User: The target is the 2,3-diphosphoglycerate-dependent phosphoglycerate mutase from Thioalkalivibrio.

Target sequence: MTAAARIGLLRHGETTGTGFRGRGCDDPLTPEGERAMRAAFESSGEWDRVVCSPLQRCRLPAEGFARAAGIPVQCDPRLQELHFGDWEGRTAEQLMCDDAEALGRFWQDPFGYPPPNGEDLGRFRDRVLAGWEQSVVAPGDRVLVVTHGGVIRLLRAYLEGWPLEKLLSIEVPLASLYVVEPGQREGVPS

Starting minibinder: MTRKEKRHYIRFLRGFLRQQDPEIVEEIEAAGLSDDEEIEELERYILEKNPDVKDPYEAVDRAANS

This is the structural model for those sequences.
């Protein structure tokens, strides 16, 4: 017999960078981002363990919270953001100057037209779901996951049965917490 | 902007807005607008659907910033 499981998905706070910043960028949080993360942790409830992306915008606040709460923290590299390839560190405006056609195609069909030299979205999905199943899902545990917007969008789409065409329409504000309802973790398609 | 730049920008705006509301994009594409008119309409809808941004680039940057 297991206690009720609970999973929270927490997006990192504001960072010093903007634009396309995925696995290839390791920006720190701003002071405002740090404060937002502390506030989110304080209002998040009680947790048994933390799982986080190893990128510092997720890892450092997760480690700080876990230490203060006296609970373990685990980094799982499968929960890192999409690698945007050549677009890492670039804004949409900069890309319109240099790579307008590829940018337009990506928004129309991100699975068919990944960022140049970037991570295939199918592979991104597979690694995120593996990390979810192997590091996050556990009977009876209350697990707080500190990760990225793209990862949370993907997990929500998977869990709630959203078609992947609608991935980018799922809103995930900075430092926001999404609590997974019991039973949702066994979503089927995608 | 040059004509080529306008066409690239229109494709960018259509692509992004289509993720949020494909029906609006279909209506705009069917309306026979000039490039400038189409840019104005696409920008208007994107800003309506993405409050608190200054322009469509910021809307995309927020969606892509992870």
């Amino acid at each position: 017999m297991t206690a009720a499981a609970r999973i929270g998905l927490l997006r990192h706070g504001e960072t010093t960078g903007t634009g396309f910043r995925g696995r290839g960028c390791d920006d720190p949080l701003t002071p405002e981002g740090e404060r937002a993360m502390r506030a989110a942790f304080e209002s998040s409830g009680e947790w048994d363990r933390v799982v986080c992306s190893p990128l510092q915008r997720c890892r450092l606040p997760a480690e700080g919270f876990a230490r203060a709460a006296g609970i373990p923290v685990q980094c799982d590299p499968r929960l890192q953001e999409l690698h945007f390839g050549d677009w890492e560190g670039r804004t949409a405006e900069q890309l319109m100057c240099d790579d307008a056609e590829a940018l337009g195609r990506f928004w129309q069909d991100p699975f068919g037209y990944p960022p140049p030299n970037g991570e295939d979205l199918g592979r991104f999905r597979d690694r995120v779901l593996a990390g979810w199943e192997q590091s996050v899902v556990a009977p009876g545990d209350r697990v707080l996951v500190v990760t990225h917007g793209g990862v949370i969008r993907l997990l929500r789409a998977y869990l709630e049965g959203w078609p992947l065409e609608k991935l980018l329409s799922i809103e995930v504000p900075l430092a926001s917490l999404y609590v997974v309802e019991p039973g949702q973790r066994e979503g089927v398609p995608s | 902007m040059t004509r080529k730049e306008k066409r690239h920008y229109i494709r960018f705006l259509r692509g992004f807005l289509r993720q949020q509301d494909p029906e609006i994009v279909e209506e705009i594409e069917a309306a026979g607008l000039s490039d400038d008119e189409e840019i104005e309409e696409l920008e208007r809808y994107i800003l309506e659907k993405n409050p608190d941004v200054k322009d469509p680039y910021e809307a995309v940057d927020r969606a892509a910033n992870s």

Reply: Every structure and binding effect discussed here is a computer prediction rather than a measurement.

User: Is D61N with S66I favourable for binding the target?

Reply: No, it is predicted to be unfavourable, and the starting design remains the current lead. Binder D61 lies against target G19 and T91 and hydrogen-bonds to the backbone of A92. The binder's terminal S66 hydrogen-bonds to target H12, R21, R57, E81 and H148, mostly through its backbone. The variant has no reliable placement. Isoleucine may fit that polar pocket poorly, but losing the aspartate's charge could also matter.

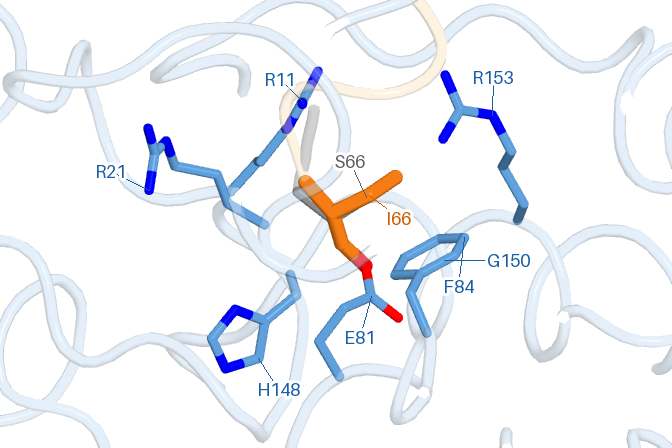
S66I near target R21, E81 and H148, with the old side chain gray, the new one orange and target residues blue. The close-ups each come from a single predicted structure, whose polar contacts are dashed; the text follows the consensus of the predictions, so the two can differ.

User: Could R11M give the binder a tighter hold?

Reply: No, the predicted hold stays similar, so the change is not kept. Binder R11, in helix 1, only grazes target E101, G104 and Q108. Methionine settles against G104, and binder F12 gains contact with target W107, to no net benefit. This position appears peripheral.

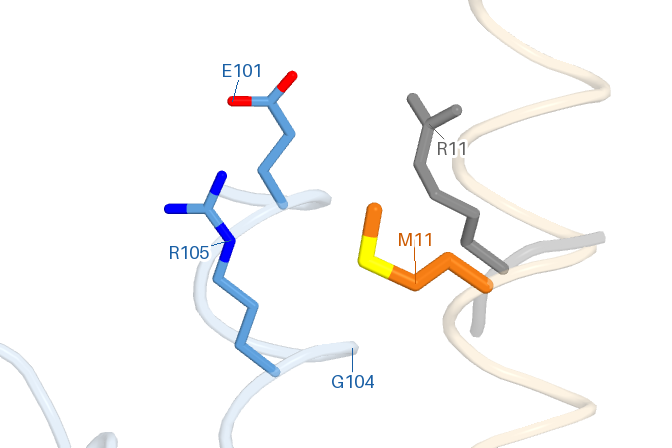
R11M beside target E101, G104 and R105.

User: What is the binding consequence of V60M with N65E?

Reply: None, as predicted, though the binder sits differently. Its V60, in helix 4, nestles among target F20, A92 and W107, whereas methionine meets M96. Binder N65 hydrogen-bonds to target R11, G17 and G19, whereas glutamate merely brushes F20. Because the pose shifts, this says little about tolerance in the original arrangement. Neither change is kept.

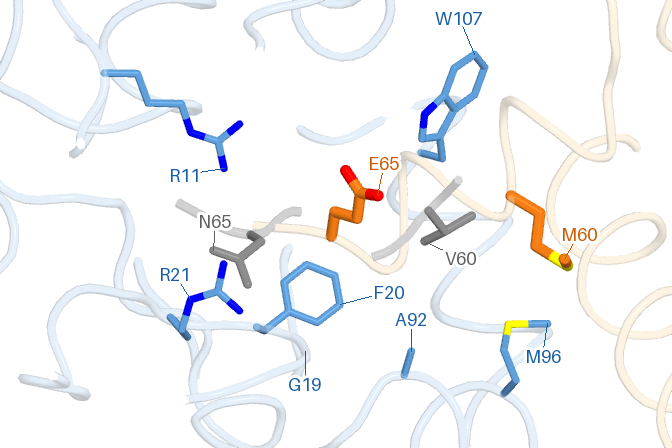
V60M and N65E with target R11, G19, F20, M96 and W107.

User: With Q20L, does the binder become less sticky toward the target?

Reply: No, it is predicted to become stickier, and this becomes the current lead. Binder Q20, in helix 1, has no lasting contact, while leucine reaches target L168. Binder F16 also meets L168, F12 meets target W107, and A64 gains a backbone hydrogen bond with target R21, although S66 loses its bond to target R57. Covering more hydrophobic surface plausibly explains the gain.

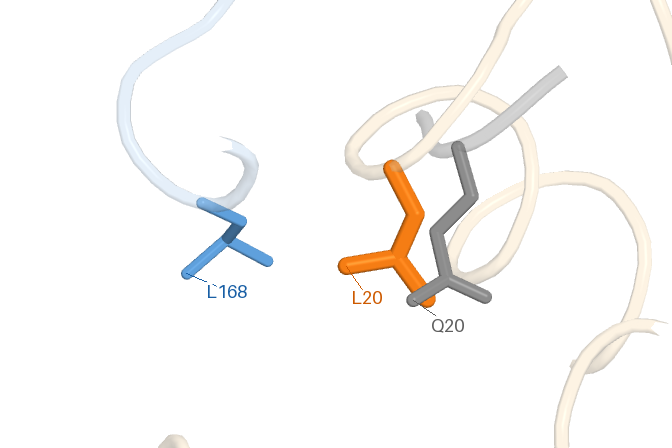
Q20L beside target L168.

User: Do V60L, A64I and S66T together make the association less stable?

Reply: Yes, far less stable in the prediction, with no dependable pose. In the current lead, binder V60 and A64 both rest against target F20, and S66 sits against target E81. Each replacement is larger, so crowding is a reasonable guess, though no single change can be blamed.

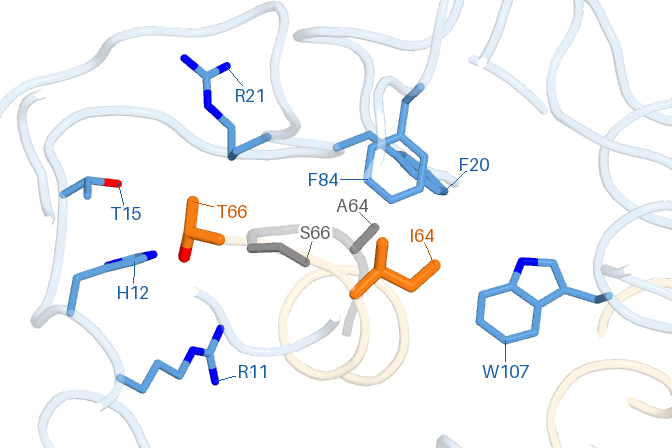
S66T and A64I among target H12, F20, R21 and F84.

User: Would A63T likely compromise the binder's hold?

Reply: Yes, the predicted hold is much weaker, and no clear binding mode emerges. Binder A63, in helix 4, lightly touches target W107, R153 and L168. Threonine brings a hydroxyl to largely hydrophobic surroundings and branches next to the backbone, which helices tolerate poorly. Either could explain the loss.

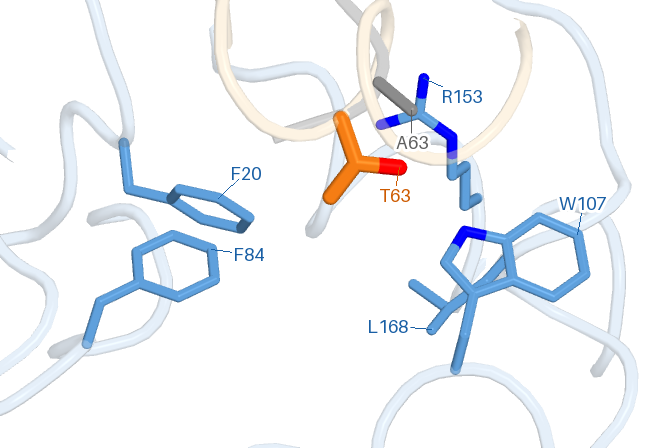
A63T near target W107, R153 and L168.

User: Is the combination of F12L, F16D and L20I favourable?

Reply: No, it is predicted to be strongly unfavourable, leaving the pose uncertain. These binder positions line one face of helix 1: F12 touches target A92, M96, L103 and W107, F16 touches W107 and L168, and L20 touches L168. Removing both rings and putting a charge against that greasy surface probably hurts, but the effects cannot be separated.

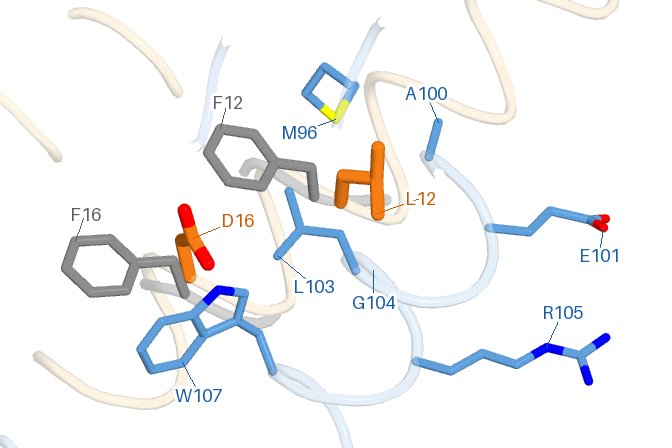
F12L and F16D, laid onto the earlier design's pose, near target M96, L103 and W107.

User: Could D55N with A63L tighten the hold?

Reply: Yes, a tighter hold is predicted, and both changes enter the current lead. Binder position 55 is in a loop and stays clear of the target either way. L63 presses against target W107 and L168, which alanine only skimmed. Meanwhile, binder F16 and L20 lose L168, and F12 loses target A92. Leucine, nonpolar and comfortable in a helix, is the likelier contributor, though it is not tested alone.

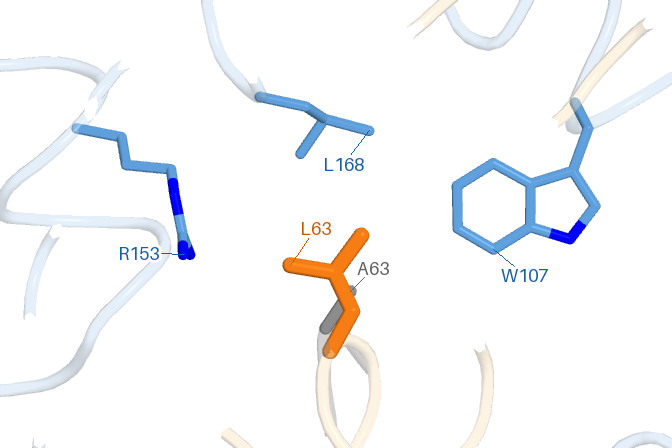
A63L with target W107, R153 and L168.

User: What verdict describes the effect of F12Y with S66Y on binding?

Reply: Decline, and a large predicted one. Binder Y12 keeps the phenylalanine's contacts and adds target A92. Y66 gives up the serine's bonds to target H12, R21, E81 and H148, instead meeting R11 and F84. Binder F16 and A64 gain contacts, but V60 loses target F20, A92 and W107. A bulky terminus may displace helix 4, although F12Y could share the blame.

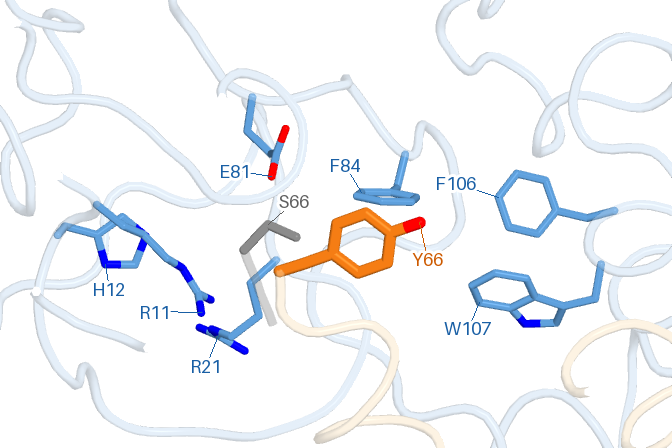
S66Y among target R11, H12, E81 and F84.

User: Does F12A leave the binder less sticky?

Reply: Yes, much less sticky by prediction, and it finds no convincing position on the target. Binder F12 spans target M96, L103 and W107. Alanine is too short to fill that space, and since this is the only change, the ring looks like a major anchor.

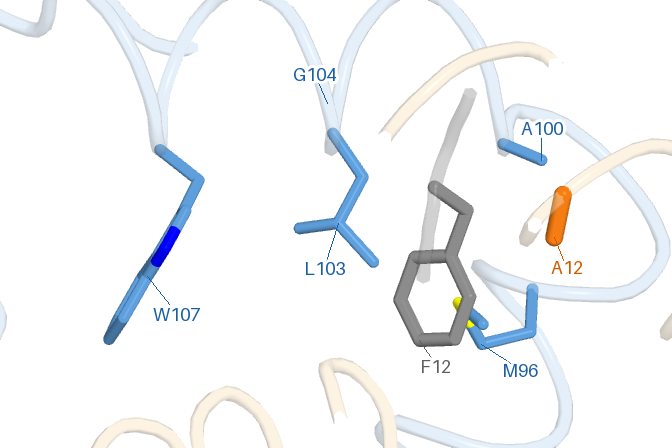
F12A facing target M96, L103 and W107.

User: Does Y57W make the association less stable?

Reply: Yes, the modelled association is far less stable, with no trustworthy pose. Binder Y57, in helix 4, lies along target A92, E93 and M96. Tryptophan is also aromatic, but is broader and lacks the hydroxyl, so the site seems to depend on tyrosine's particular shape or polarity.

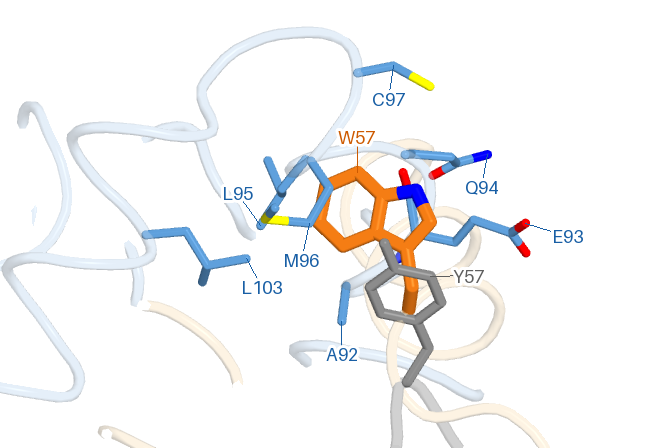
Y57W, laid onto the earlier design's pose, beside target A92, E93 and M96.

User: Would Q19F with V60F likely compromise the hold?

Reply: Yes, severely, according to the prediction, which cannot place the variant reliably. Binder Q19, in helix 1, hydrogen-bonds to the backbone of target W107 and touches P110 and L168. Phenylalanine cannot make that bond, and at binder position 60 it may overfill the space among target F20, A92 and W107. Either change could be responsible.

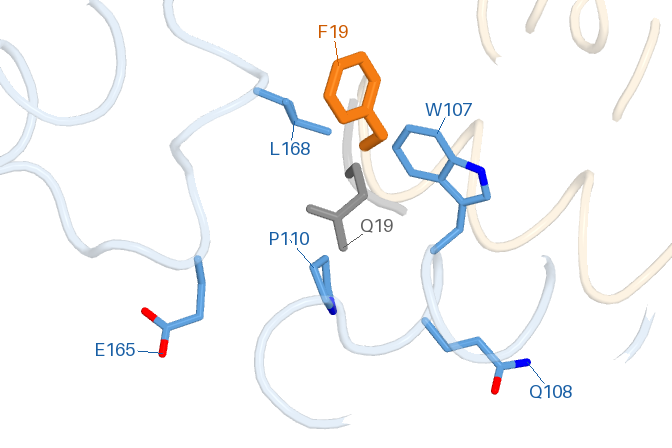
Q19F, laid onto the earlier design's pose, near target W107, P110 and L168.

User: Are R11S, P22I and Y57N favourable together?

Reply: No, they are predicted to be very unfavourable, and the pose is unresolved. Binder R11 only brushes target Q108, and P22, in helix 2, lies off the interface. Suspicion falls on Y57N, since asparagine is unlikely to cover target A92, E93 and M96 as tyrosine does, but that is an inference.

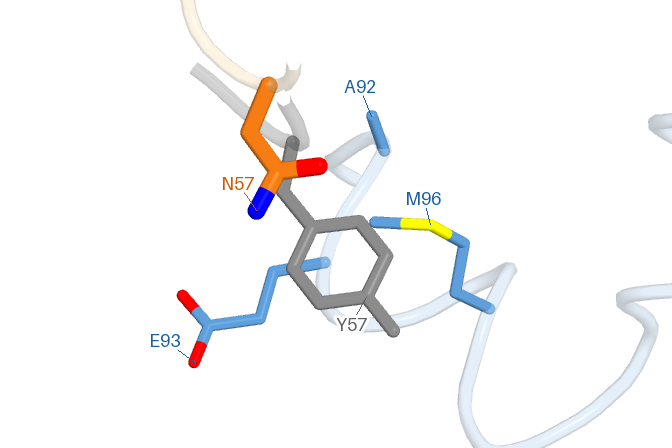
Y57N beside target A92, E93 and M96.

User: Could G15M, Y57N and S66K give a tighter hold?

Reply: No, a far looser one is expected, with no settled pose. Binder G15, in helix 1, sits just within reach of target W107 and Q108, where methionine might crowd. Y57N removes the ring beside target M96. Lysine at binder position 66 could in principle pair with target E81, but may be too long for the pocket. Their individual shares are unknown.

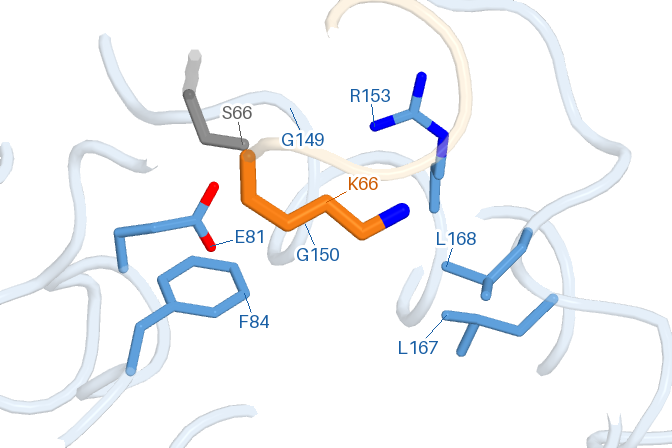
S66K near target E81, F84 and R153.

User: How does F12Y with P22V affect binding?

Reply: Decline, predicted to be steep, with the placement in doubt. Binder F12 faces target M96, L103 and W107, where an added hydroxyl may be costly to bury. P22 makes no target contact, but valine could alter the binder's fold. Both variants carrying F12Y fare badly, yet neither isolates it.

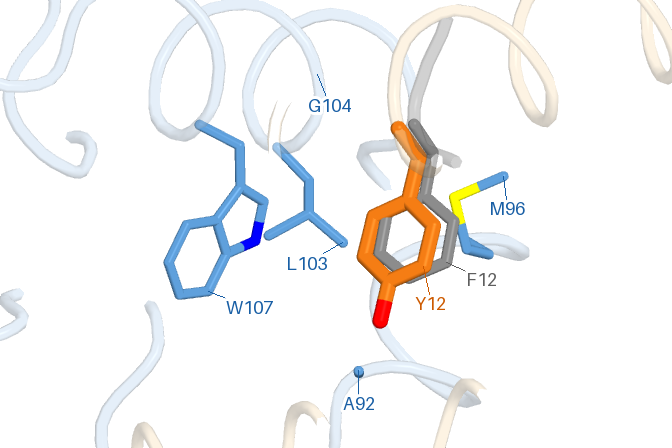
F12Y with target M96, L103 and W107.

User: With P22A, V53S and R62K, does the binder become less sticky?

Reply: No, it is predicted to be stickier, and all three join the current lead. These binder positions, in helix 2, a loop and helix 4 respectively, have no persistent target contact before or after. The contacts do not explain the gain.

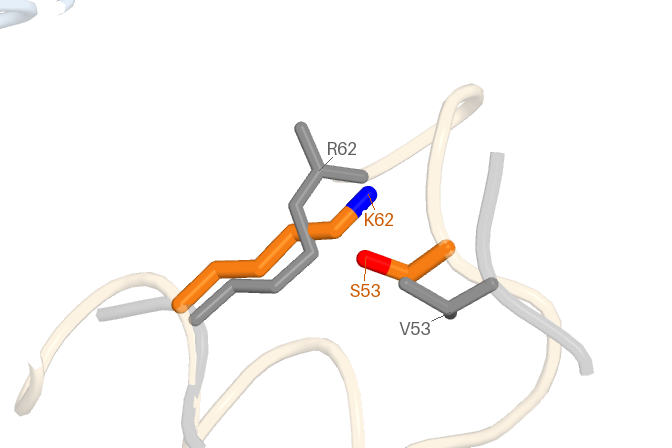
R62K and V53S, with no target residue close enough to be drawn.

User: Do F16L, A64G and N65E make the association less stable?

Reply: Yes, much less stable as computed. Binder L16 still meets target W107. G64 keeps the backbone bond with target R21 but loses contact with F20. E65 retains the bond to target R11 while losing G17, G19 and R21. Binder Q19 also loses target P110, and L63 loses L168. These losses plausibly add up. N65E earlier appears in a neutral variant, but with a different pose, so its share is unclear.

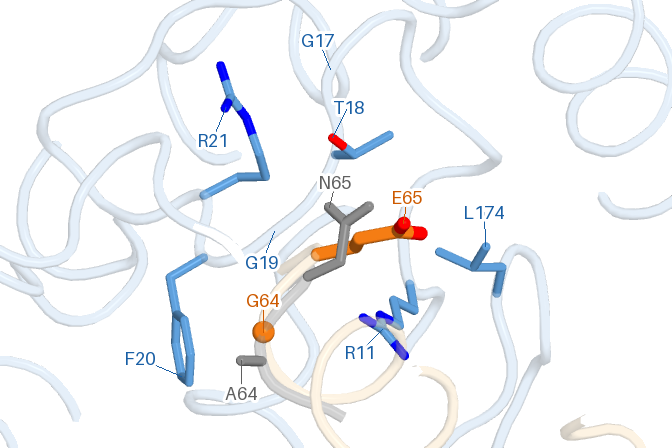
N65E and A64G near target R11, G17, G19, F20 and R21.

User: Which design is best overall?

Reply: The one carrying Q20L, P22A, V53S, D55N, R62K and A63L. It is predicted to bind far better than the starting design, with a confidently modelled interface.

Final sequence: MTRKEKRHYIRFLRGFLRQLDAEIVEEIEAAGLSDDEEIEELERYILEKNPDSKNPYEAVDKLANS

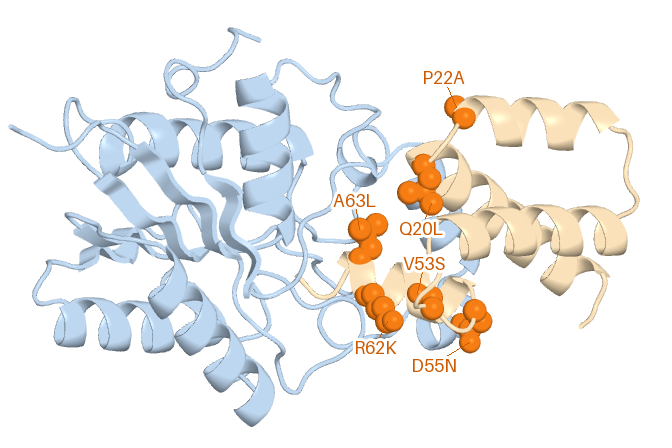
The whole final complex, with the target pale blue, the binder pale orange and side chains that differ from the start as orange spheres.

User: What does this target want from a binder?

Reply: The predictions favour hydrophobic cover for target M96, L103, W107 and L168. In binder helix 1, that means phenylalanine at 12, supported by H8, Y9 and F16, with Q19 bonding to the backbone of target W107. Leucine at 20 helps when introduced, although its contact is absent from the final model.

In binder helix 4, they favour tyrosine at 57, compact V60 and A64 against target F20, D61 by target A92, and leucine at 63. The binder's N65 and S66 complete the interface with hydrogen bonds, largely from their backbone, to the target's polar pocket around R11, H12, R21, E81 and H148.

The clearest things to avoid in the binder are alanine at 12, tryptophan at 57 and threonine at 63, each predicted to be very damaging alone. Enlarging 66, putting a charge at 16, replacing Q19 or shrinking 57 also looks risky, though that evidence comes only from combined changes.